Engineer: The target is a bacterial antitoxin, or one domain of it, and the site is a largely helical surface that mixes greasy side chains with amides and charges. How can a nanobody cover the first while satisfying the second?

The target sequence: MNKNYDYNQTFKIEQLNELSKGTTARLIGYLTKQNIDVKNSPNNLYVTLYLQFKEMLNLNLFKLNEKQLEQTEDYWKSMSQYVSSITNTKSVA

The starting nanobody: EVQLQASGGGLVQPGGSLRLSCAASGILSYAFDMSWYRQAPGKQREVVATINRVAITKYQDSVEGRFTISRDMAKNTVYLQMNSLKPEDTAVYFCNARRYGSSTEDYWGQGTQVTVSS

The predicted pose of the binder on its target:
């Protein structure tokens, strides 16, 4: 039985963890292809974004209420599309 | 309930430094455009610094190079590091959160007084 959390909430958190990790991996993959060293590029806009994503991956989503989970879902869906635009990866409809 | 609690103001000599904090509850600061505004006596409230959802920062010309806006995700808190303070920086400082893509959903904190005086 899921740890006293609502079933839909647990499922959403699992999907968010996959989306956030995948989006973050695509961004660092892009930086690597561009030979941008994260440690030596503190002013690079995409390095700054990557560091923000890494900090967010450490957040405990199970502490969020339903409204906060919705905010987080909207954020990562937006960031997935934004990272795709940066990497020239096109979404398939 | 959304609350933005601004703190860290005080009295400082010209050339000094202060760090303001805006602790958010009821919203997640990374999902919002977060800004610091200030209002001097008899003047209109003006934007000082912003940090958006993709970590892009913008500064008022008069503070660029001296002030730095930043965010701590674990604490859900936004900071304004103010260095090389001048008497003209004297004001009540407010933090603001505006939801991305919304012209009407924004939140204001109570102000914190910053006074720069010799």
């Amino acid at each position: 039985m899921n740890k006293n959390y609502d079933y839909n909430q647990t499922f959403k958190i699992e999907q968010l963890n996959e989306l956030s990790k995948g989006t973050t991996a695509r961004l660092i993959g892009y930086l690597t292809k561009q030979n941008i060293d994260v440690k030596n590029s503190p002013n690079n806009l995409y390095v700054t974004l990557y560091l923000q994503f890494k900090e967010m991956l450490n957040l405990n989503l199970f502490k969020l209420n339903e409204k906060q989970l919705e905010q987080t879902e909207d954020y990562w869906k937006s960031m997935s599309q934004y990272v795709s635009s940066i990497t020239n990866t096109k979404s398939v409809a | 309930e959304v609350q933005l609690q601004a703190s860290g103001g005080g009295l400082v000599q010209p050339g000094g430094s202060l760090r303001l904090s805006c602790a958010a509850s009821g919203i997640l600061s990374y999902a919002f455009d977060m800004s610091w505004y200030r209002q001097a006596p008899g003047k209109q409230r003006e934007v000082v610094a912003t940090i958006n959802r993709v970590a892009i920062t913008k500064y008022q010309d008069s503070v660029e190079g001296r002030f730095t806006i930043s965010r701590d995700m674990a604490k859900n808190t936004v900071y304004l590091q103010m260095n090389s303070l001048k008497p003209e920086d004297t004001a009540v400082y407010f933090c603001n959160a505006r939801r991305y893509g919304s012209s009407t959903e924004d939140y204001w904190g109570q102000g914190t007084q910053v006074t720069v005086s010799s």

Analyst: Nonpolar patches generally need close packing, and buried polar groups need partners. All structures and outcomes here come from computation, with nothing measured experimentally. Numbering runs sequentially along each chain, without an antibody scheme. Replacements are always in the nanobody, and each step is compared with the reference, the best design so far.

Engineer: What happens with Ile27 to Leu and Leu28 to Tyr in CDR1?

Analyst: The pair underperforms in silico. Ile27 only grazes target Gln71, while Leu28 rests on target Leu64 and Gln68 and makes a backbone hydrogen bond to Gln71. The variant has no reliable pose, so crowding by the tyrosine is only a guess. The starting design remains the reference.

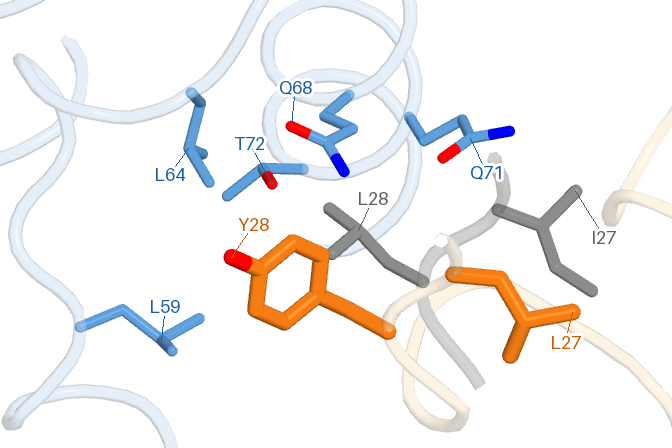
Leu28 to Tyr and Ile27 to Leu near target Leu64, Gln68 and Gln71, with old side chains gray, new ones orange and target residues blue. Each close-up shows one of several predicted models, with close polar atoms joined by dashes; the text goes by what most predictions agree on, which may be fewer bonds.

Engineer: And Tyr30 to Trp in CDR1, Ala55 to Pro in CDR2 and Gly101 to Ser in CDR3?

Analyst: Predicted affinity increases, making this the reference. Trp30 keeps the tyrosine's packing against target Met56, Leu59 and Tyr75, and trades a hydrogen bond to Thr72 for packing. Pro55 settles against target Thr48, which alanine only brushes, while position 101 makes no lasting contact either way. Binder Ala31 and Phe32 also gain packing on target Gln71. Broader nonpolar coverage may help, but no replacement can take sole credit.

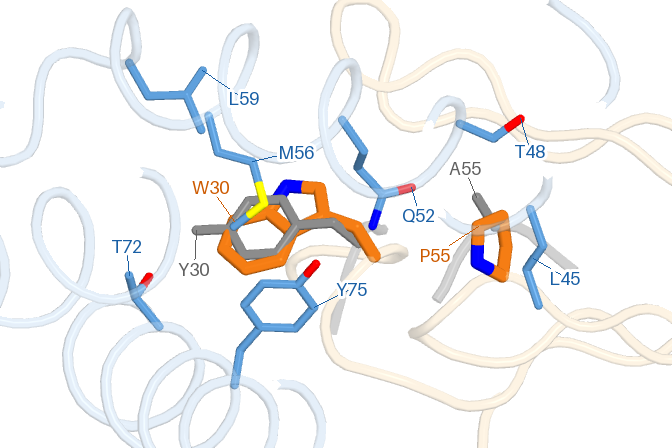
Tyr30 to Trp and Ala55 to Pro, with target Thr48, Met56, Leu59, Thr72 and Tyr75.

Engineer: What about Phe32 to Tyr in CDR1 with Val54 to Ala in CDR2?

Analyst: This underperforms in silico and is dropped. In the reference, Phe32 lies against target Gln71, and Val54 against target Leu45, Leu49 and Tyr82. The variant cannot be placed with confidence, so either the added hydroxyl or the lost methyl groups could be responsible.

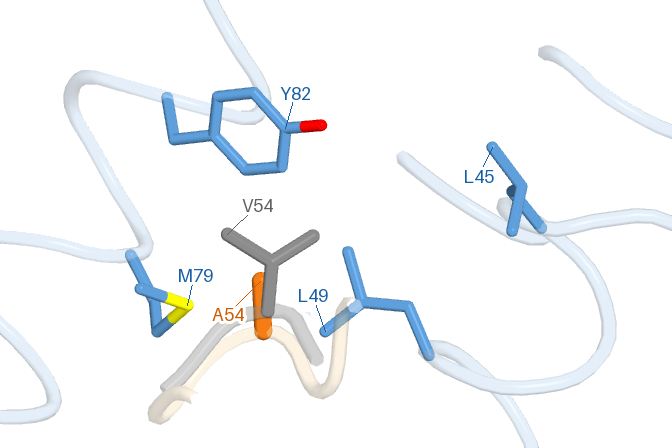
Val54 to Ala beside target Leu45, Leu49, Met79 and Tyr82.

Engineer: Suppose Phe32 to Tyr comes with Ile56 to Val in CDR2?

Analyst: Predicted affinity decreases, and the reference stands. Ile56 packs against target Leu45, but the valine's contacts are uncertain, as is the whole pose. Tyr32 is common to both setbacks, which suggests its hydroxyl is poorly accommodated.

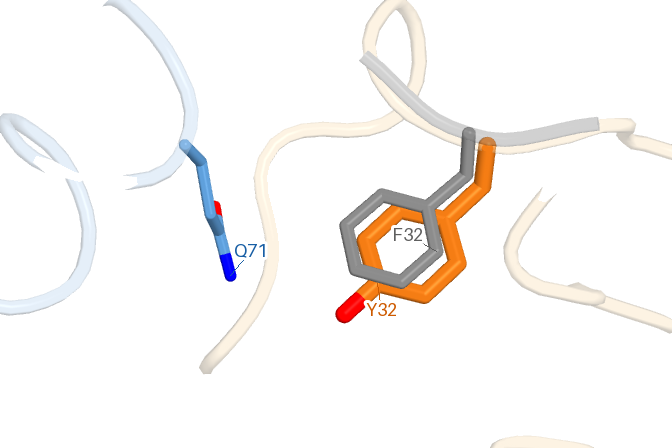
Phe32 to Tyr next to target Gln71.

Engineer: How do Ile27 to Phe, Arg53 to Thr and Ser101 to Asp fare?

Analyst: They underperform heavily in silico and are discarded. Positions 27 and 101 have little or no contact, whereas Arg53, in CDR2, lies along target Tyr75 and Met79 and hydrogen-bonds to Ser78. Threonine probably lacks that reach, though no dependable pose emerges to show it.

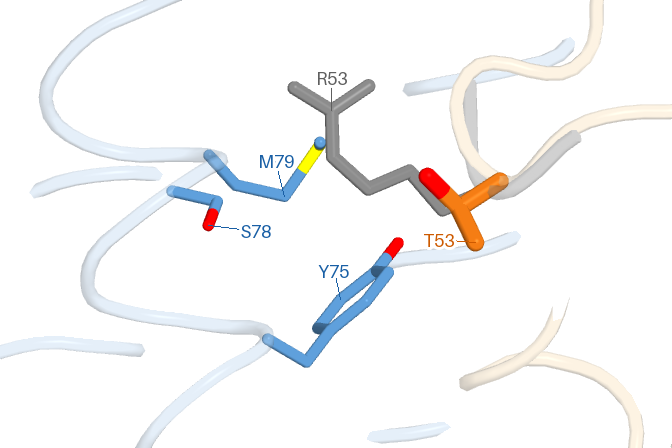
Arg53 to Thr, with target Tyr75, Ser78 and Met79.

Engineer: And Phe32 to Arg with Pro55 to Thr?

Analyst: Predicted affinity decreases sharply, so neither is kept. The two rings that rest on target Gln71 and Thr48 give way to more flexible, polar residues. That could loosen both loops, but the variant's placement is unresolved.

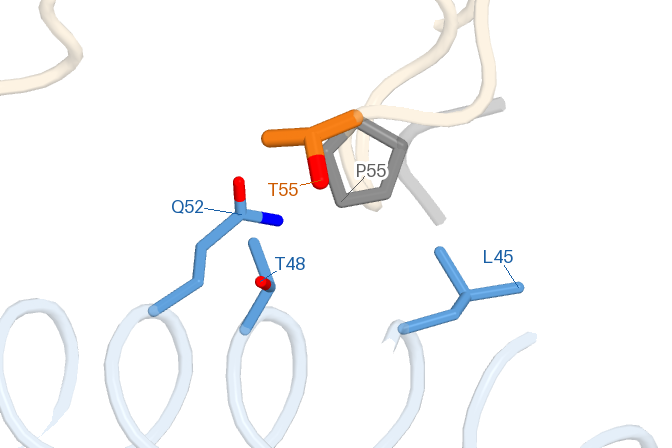
Pro55 to Thr near target Leu45, Thr48 and Gln52.

Engineer: What does Val54 to Ala do alongside Asp106 to Glu in CDR3?

Analyst: It outperforms the reference in silico and takes its place. Ala54 only skims target Leu45 and Leu49, where valine packs, and neither acid at 106 has a steady partner. The contacts don't explain the gain. Since Ala54 is tolerated here, suspicion in its earlier pairing falls further on Tyr32.

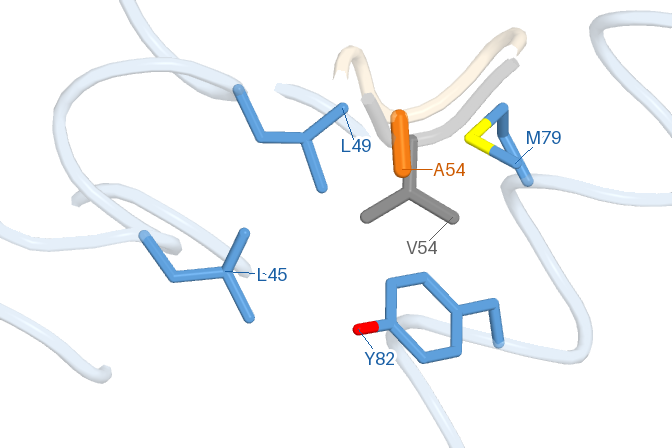
Val54 to Ala among target Leu45, Leu49, Met79 and Tyr82.

Engineer: What comes of Ile27 to Tyr and Ala31 to Pro?

Analyst: A large decrease in predicted affinity rules them out. Both original residues now pack against target Gln71, and the variant has no trustworthy pose. A bulky ring might crowd that spot, or proline might distort CDR1.

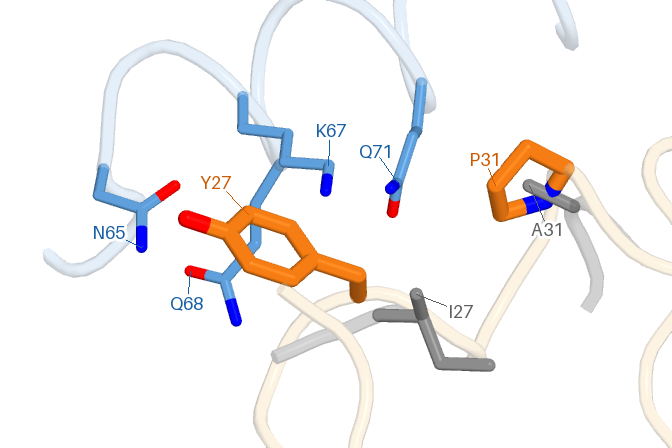
Ala31 to Pro and Ile27 to Tyr near target Lys67, Gln68 and Gln71.

Engineer: And Gly26 to Pro with Phe32 to Gly, both in CDR1?

Analyst: These underperform by a wide margin in silico, leaving the reference unchanged. Gly26 lightly touches target Lys67, Gln68 and Gln71. Proline restricts the backbone there, while glycine at 32 removes the ring that meets Gln71. Either could reshape the loop, and no clear pose separates them.

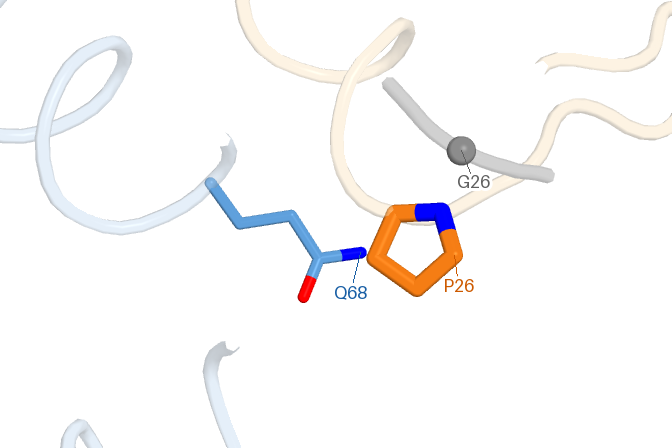
Gly26 to Pro beside target Gln68.

Engineer: How about Gly26 to Lys and Pro55 to Trp?

Analyst: Predicted affinity decreases steeply, and both are dropped. Lysine puts a positive charge near target Lys67, and tryptophan is far larger than the proline resting on target Thr48 and Gln52. Repulsion and crowding are plausible, though the new contacts cannot be modelled reliably.

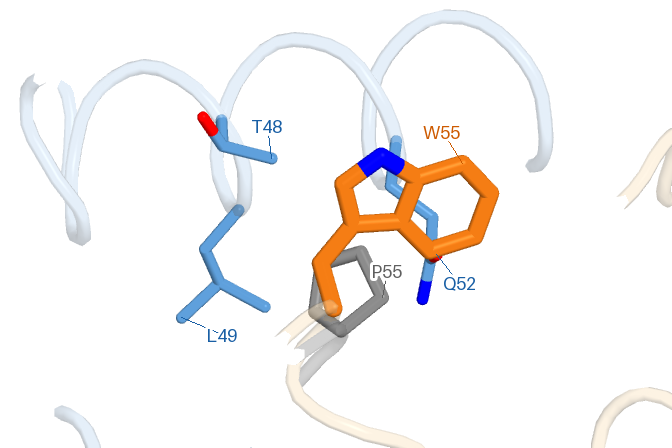
Pro55 to Trp, with target Thr48, Leu49 and Gln52.

Engineer: What happens when Ile56 to Val joins Tyr100 to Arg in CDR3?

Analyst: The pair strongly outperforms in silico and becomes the reference. Position 56 just brushes target Leu45 before and after, and Arg100 gives up the tyrosine's packing on target Ser78 without finding a steady partner. Elsewhere, binder Arg53 loses target Met79 but gains a salt bridge to Asp74, and binder Arg99 gains one to target Glu70. The benefit may therefore be indirect, through better charge pairing.

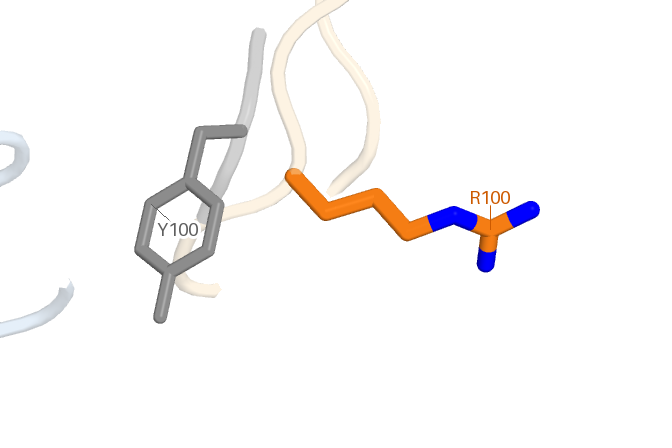
Tyr100 to Arg, with no target residue near enough to be drawn.

Engineer: And Trp30 to Met with Pro55 to Gln?

Analyst: Predicted affinity decreases greatly, so the reference holds. Met30 keeps target Met56 and reaches Gln52, but loses Leu59, Thr72 and Tyr75. Gln55 retains proline's packing and adds a hydrogen bond to target Gln52, while binder Arg53 loses its backbone bond to target Tyr75. The new bond apparently cannot offset those losses.

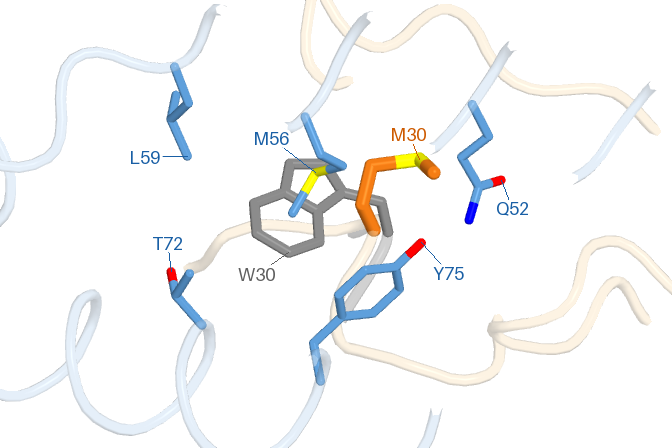
Trp30 to Met amid target Gln52, Met56, Leu59, Thr72 and Tyr75.

Engineer: What about Arg53 to Leu, Arg99 to Leu and Arg100 to Asn?

Analyst: The trio underperforms badly in silico and is set aside. In the reference, Arg53 pairs with target Asp74, and Arg99 with both Glu70 and Asp74. Neutral side chains cannot form those salt bridges, a likely cause, although the variant has no convincing pose.

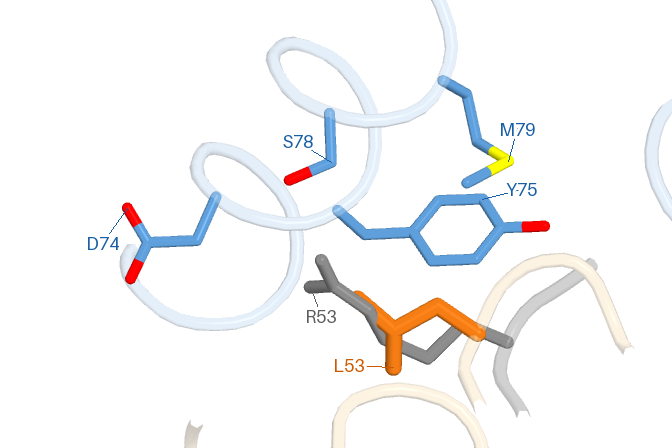
Arg53 to Leu beside target Asp74, Tyr75, Ser78 and Met79.

Engineer: And Leu28 to Ser, Trp30 to Leu and Arg100 to Tyr?

Analyst: Predicted affinity decreases markedly, and none is carried forward. Serine offers target Gln68 less surface, leucine is smaller than the ring spanning target Met56 to Tyr75, and Tyr100 reverses part of an earlier gain. With the pose uncertain, their shares cannot be separated.

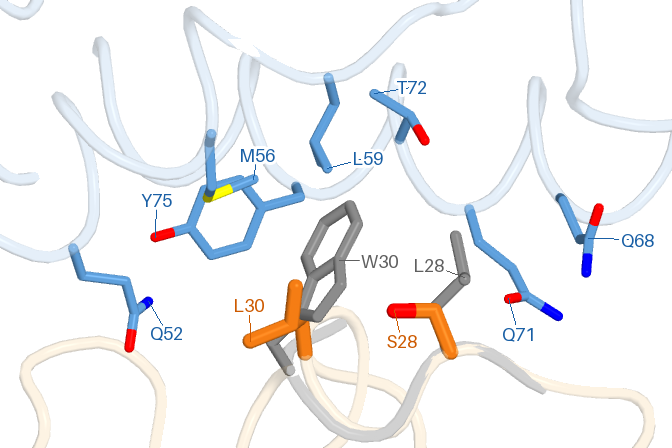
Trp30 to Leu and Leu28 to Ser, with target Met56, Leu59, Gln68 and Tyr75.

Engineer: How do Phe32 to Leu and Ala54 to Leu compare?

Analyst: They underperform substantially in silico and are not kept. Leu54 packs against target Met79 and Tyr82, and framework Arg71 gains a hydrogen bond to target Gln52. However, Leu32 only grazes target Gln71, binder Arg99 loses its bridge to target Glu70, and binder Tyr107 loses its hydrogen bond to target Lys67. Gains at one end seem to cost more at the other.

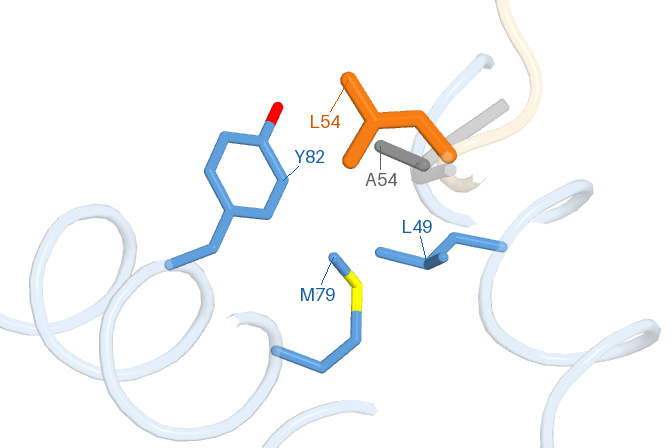
Ala54 to Leu near target Leu49, Met79 and Tyr82.

Engineer: What about Phe32 to Met, Arg53 to Lys and Pro55 to Thr?

Analyst: Predicted affinity decreases by a large amount, and the reference stays. Met32 has no steady contact. Lys53 keeps arginine's hydrogen bonds and adds packing on target Met79, but lacks the bridge to Asp74. Thr55 adds target Leu49, while binder Arg99 loses target Glu70. Again, extra packing appears not to repay lost charge pairs and the Phe32 contact.

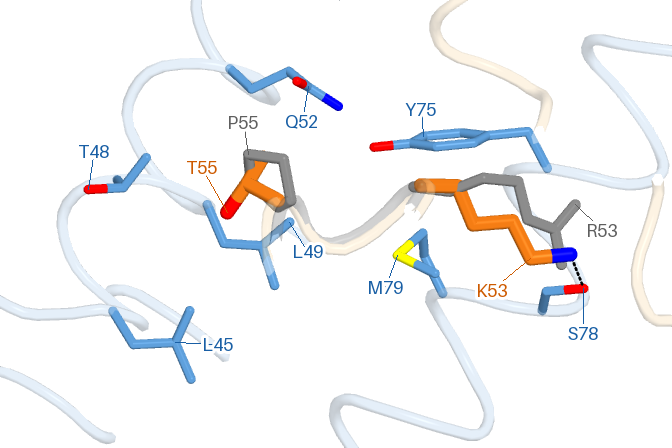
Arg53 to Lys and Pro55 to Thr, with target Thr48, Leu49, Gln52, Tyr75 and Ser78.

Engineer: Which design comes out best overall?

Analyst: The one carrying Trp30, Ala54, Pro55, Val56, Arg100, Ser101 and Glu106. It far outperforms the start in silico, with moderate confidence in its predicted interface.

Its sequence: EVQLQASGGGLVQPGGSLRLSCAASGILSWAFDMSWYRQAPGKQREVVATINRAPVTKYQDSVEGRFTISRDMAKNTVYLQMNSLKPEDTAVYFCNARRRSSSTEEYWGQGTQVTVSS

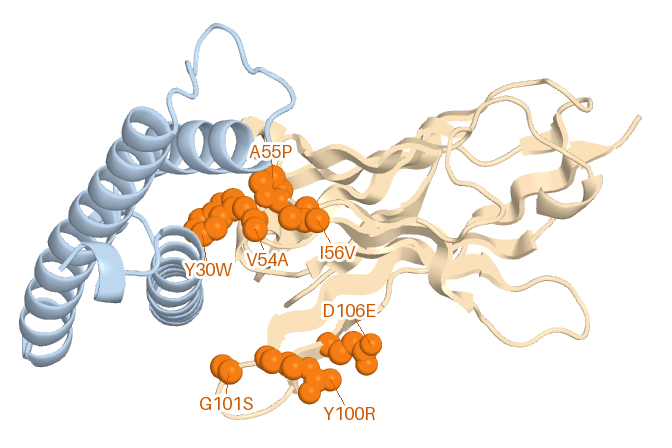
The final complex, with the target pale blue, the binder pale orange and side chains that differ from the start as orange spheres.

Engineer: So what does this target want from a binder?

Analyst: The predictions favor a broad aromatic at binder position 30, covering target Met56, Leu59, Thr72 and Tyr75. They favor nonpolar Ile27, Leu28, Ala31 and Phe32 around target Gln68 and Gln71, and compact Pro55 against target Thr48 and Gln52. Framework Met73 adds packing on target Gln52, Glu55 and Met56.

For the charged region, they favor arginines at 53 and 99 facing target Asp74 and Glu70, with binder Glu105 and Tyr107 meeting target Lys67. Arg100 accompanies the largest gain without a steady contact of its own.

They disfavor shrinking Trp30, replacing Phe32 or Arg53, putting proline at 26 or 31, and adding bulk at 54 or 55 at the expense of the salt bridges. Because replacements always come in groups, these preferences remain inferences.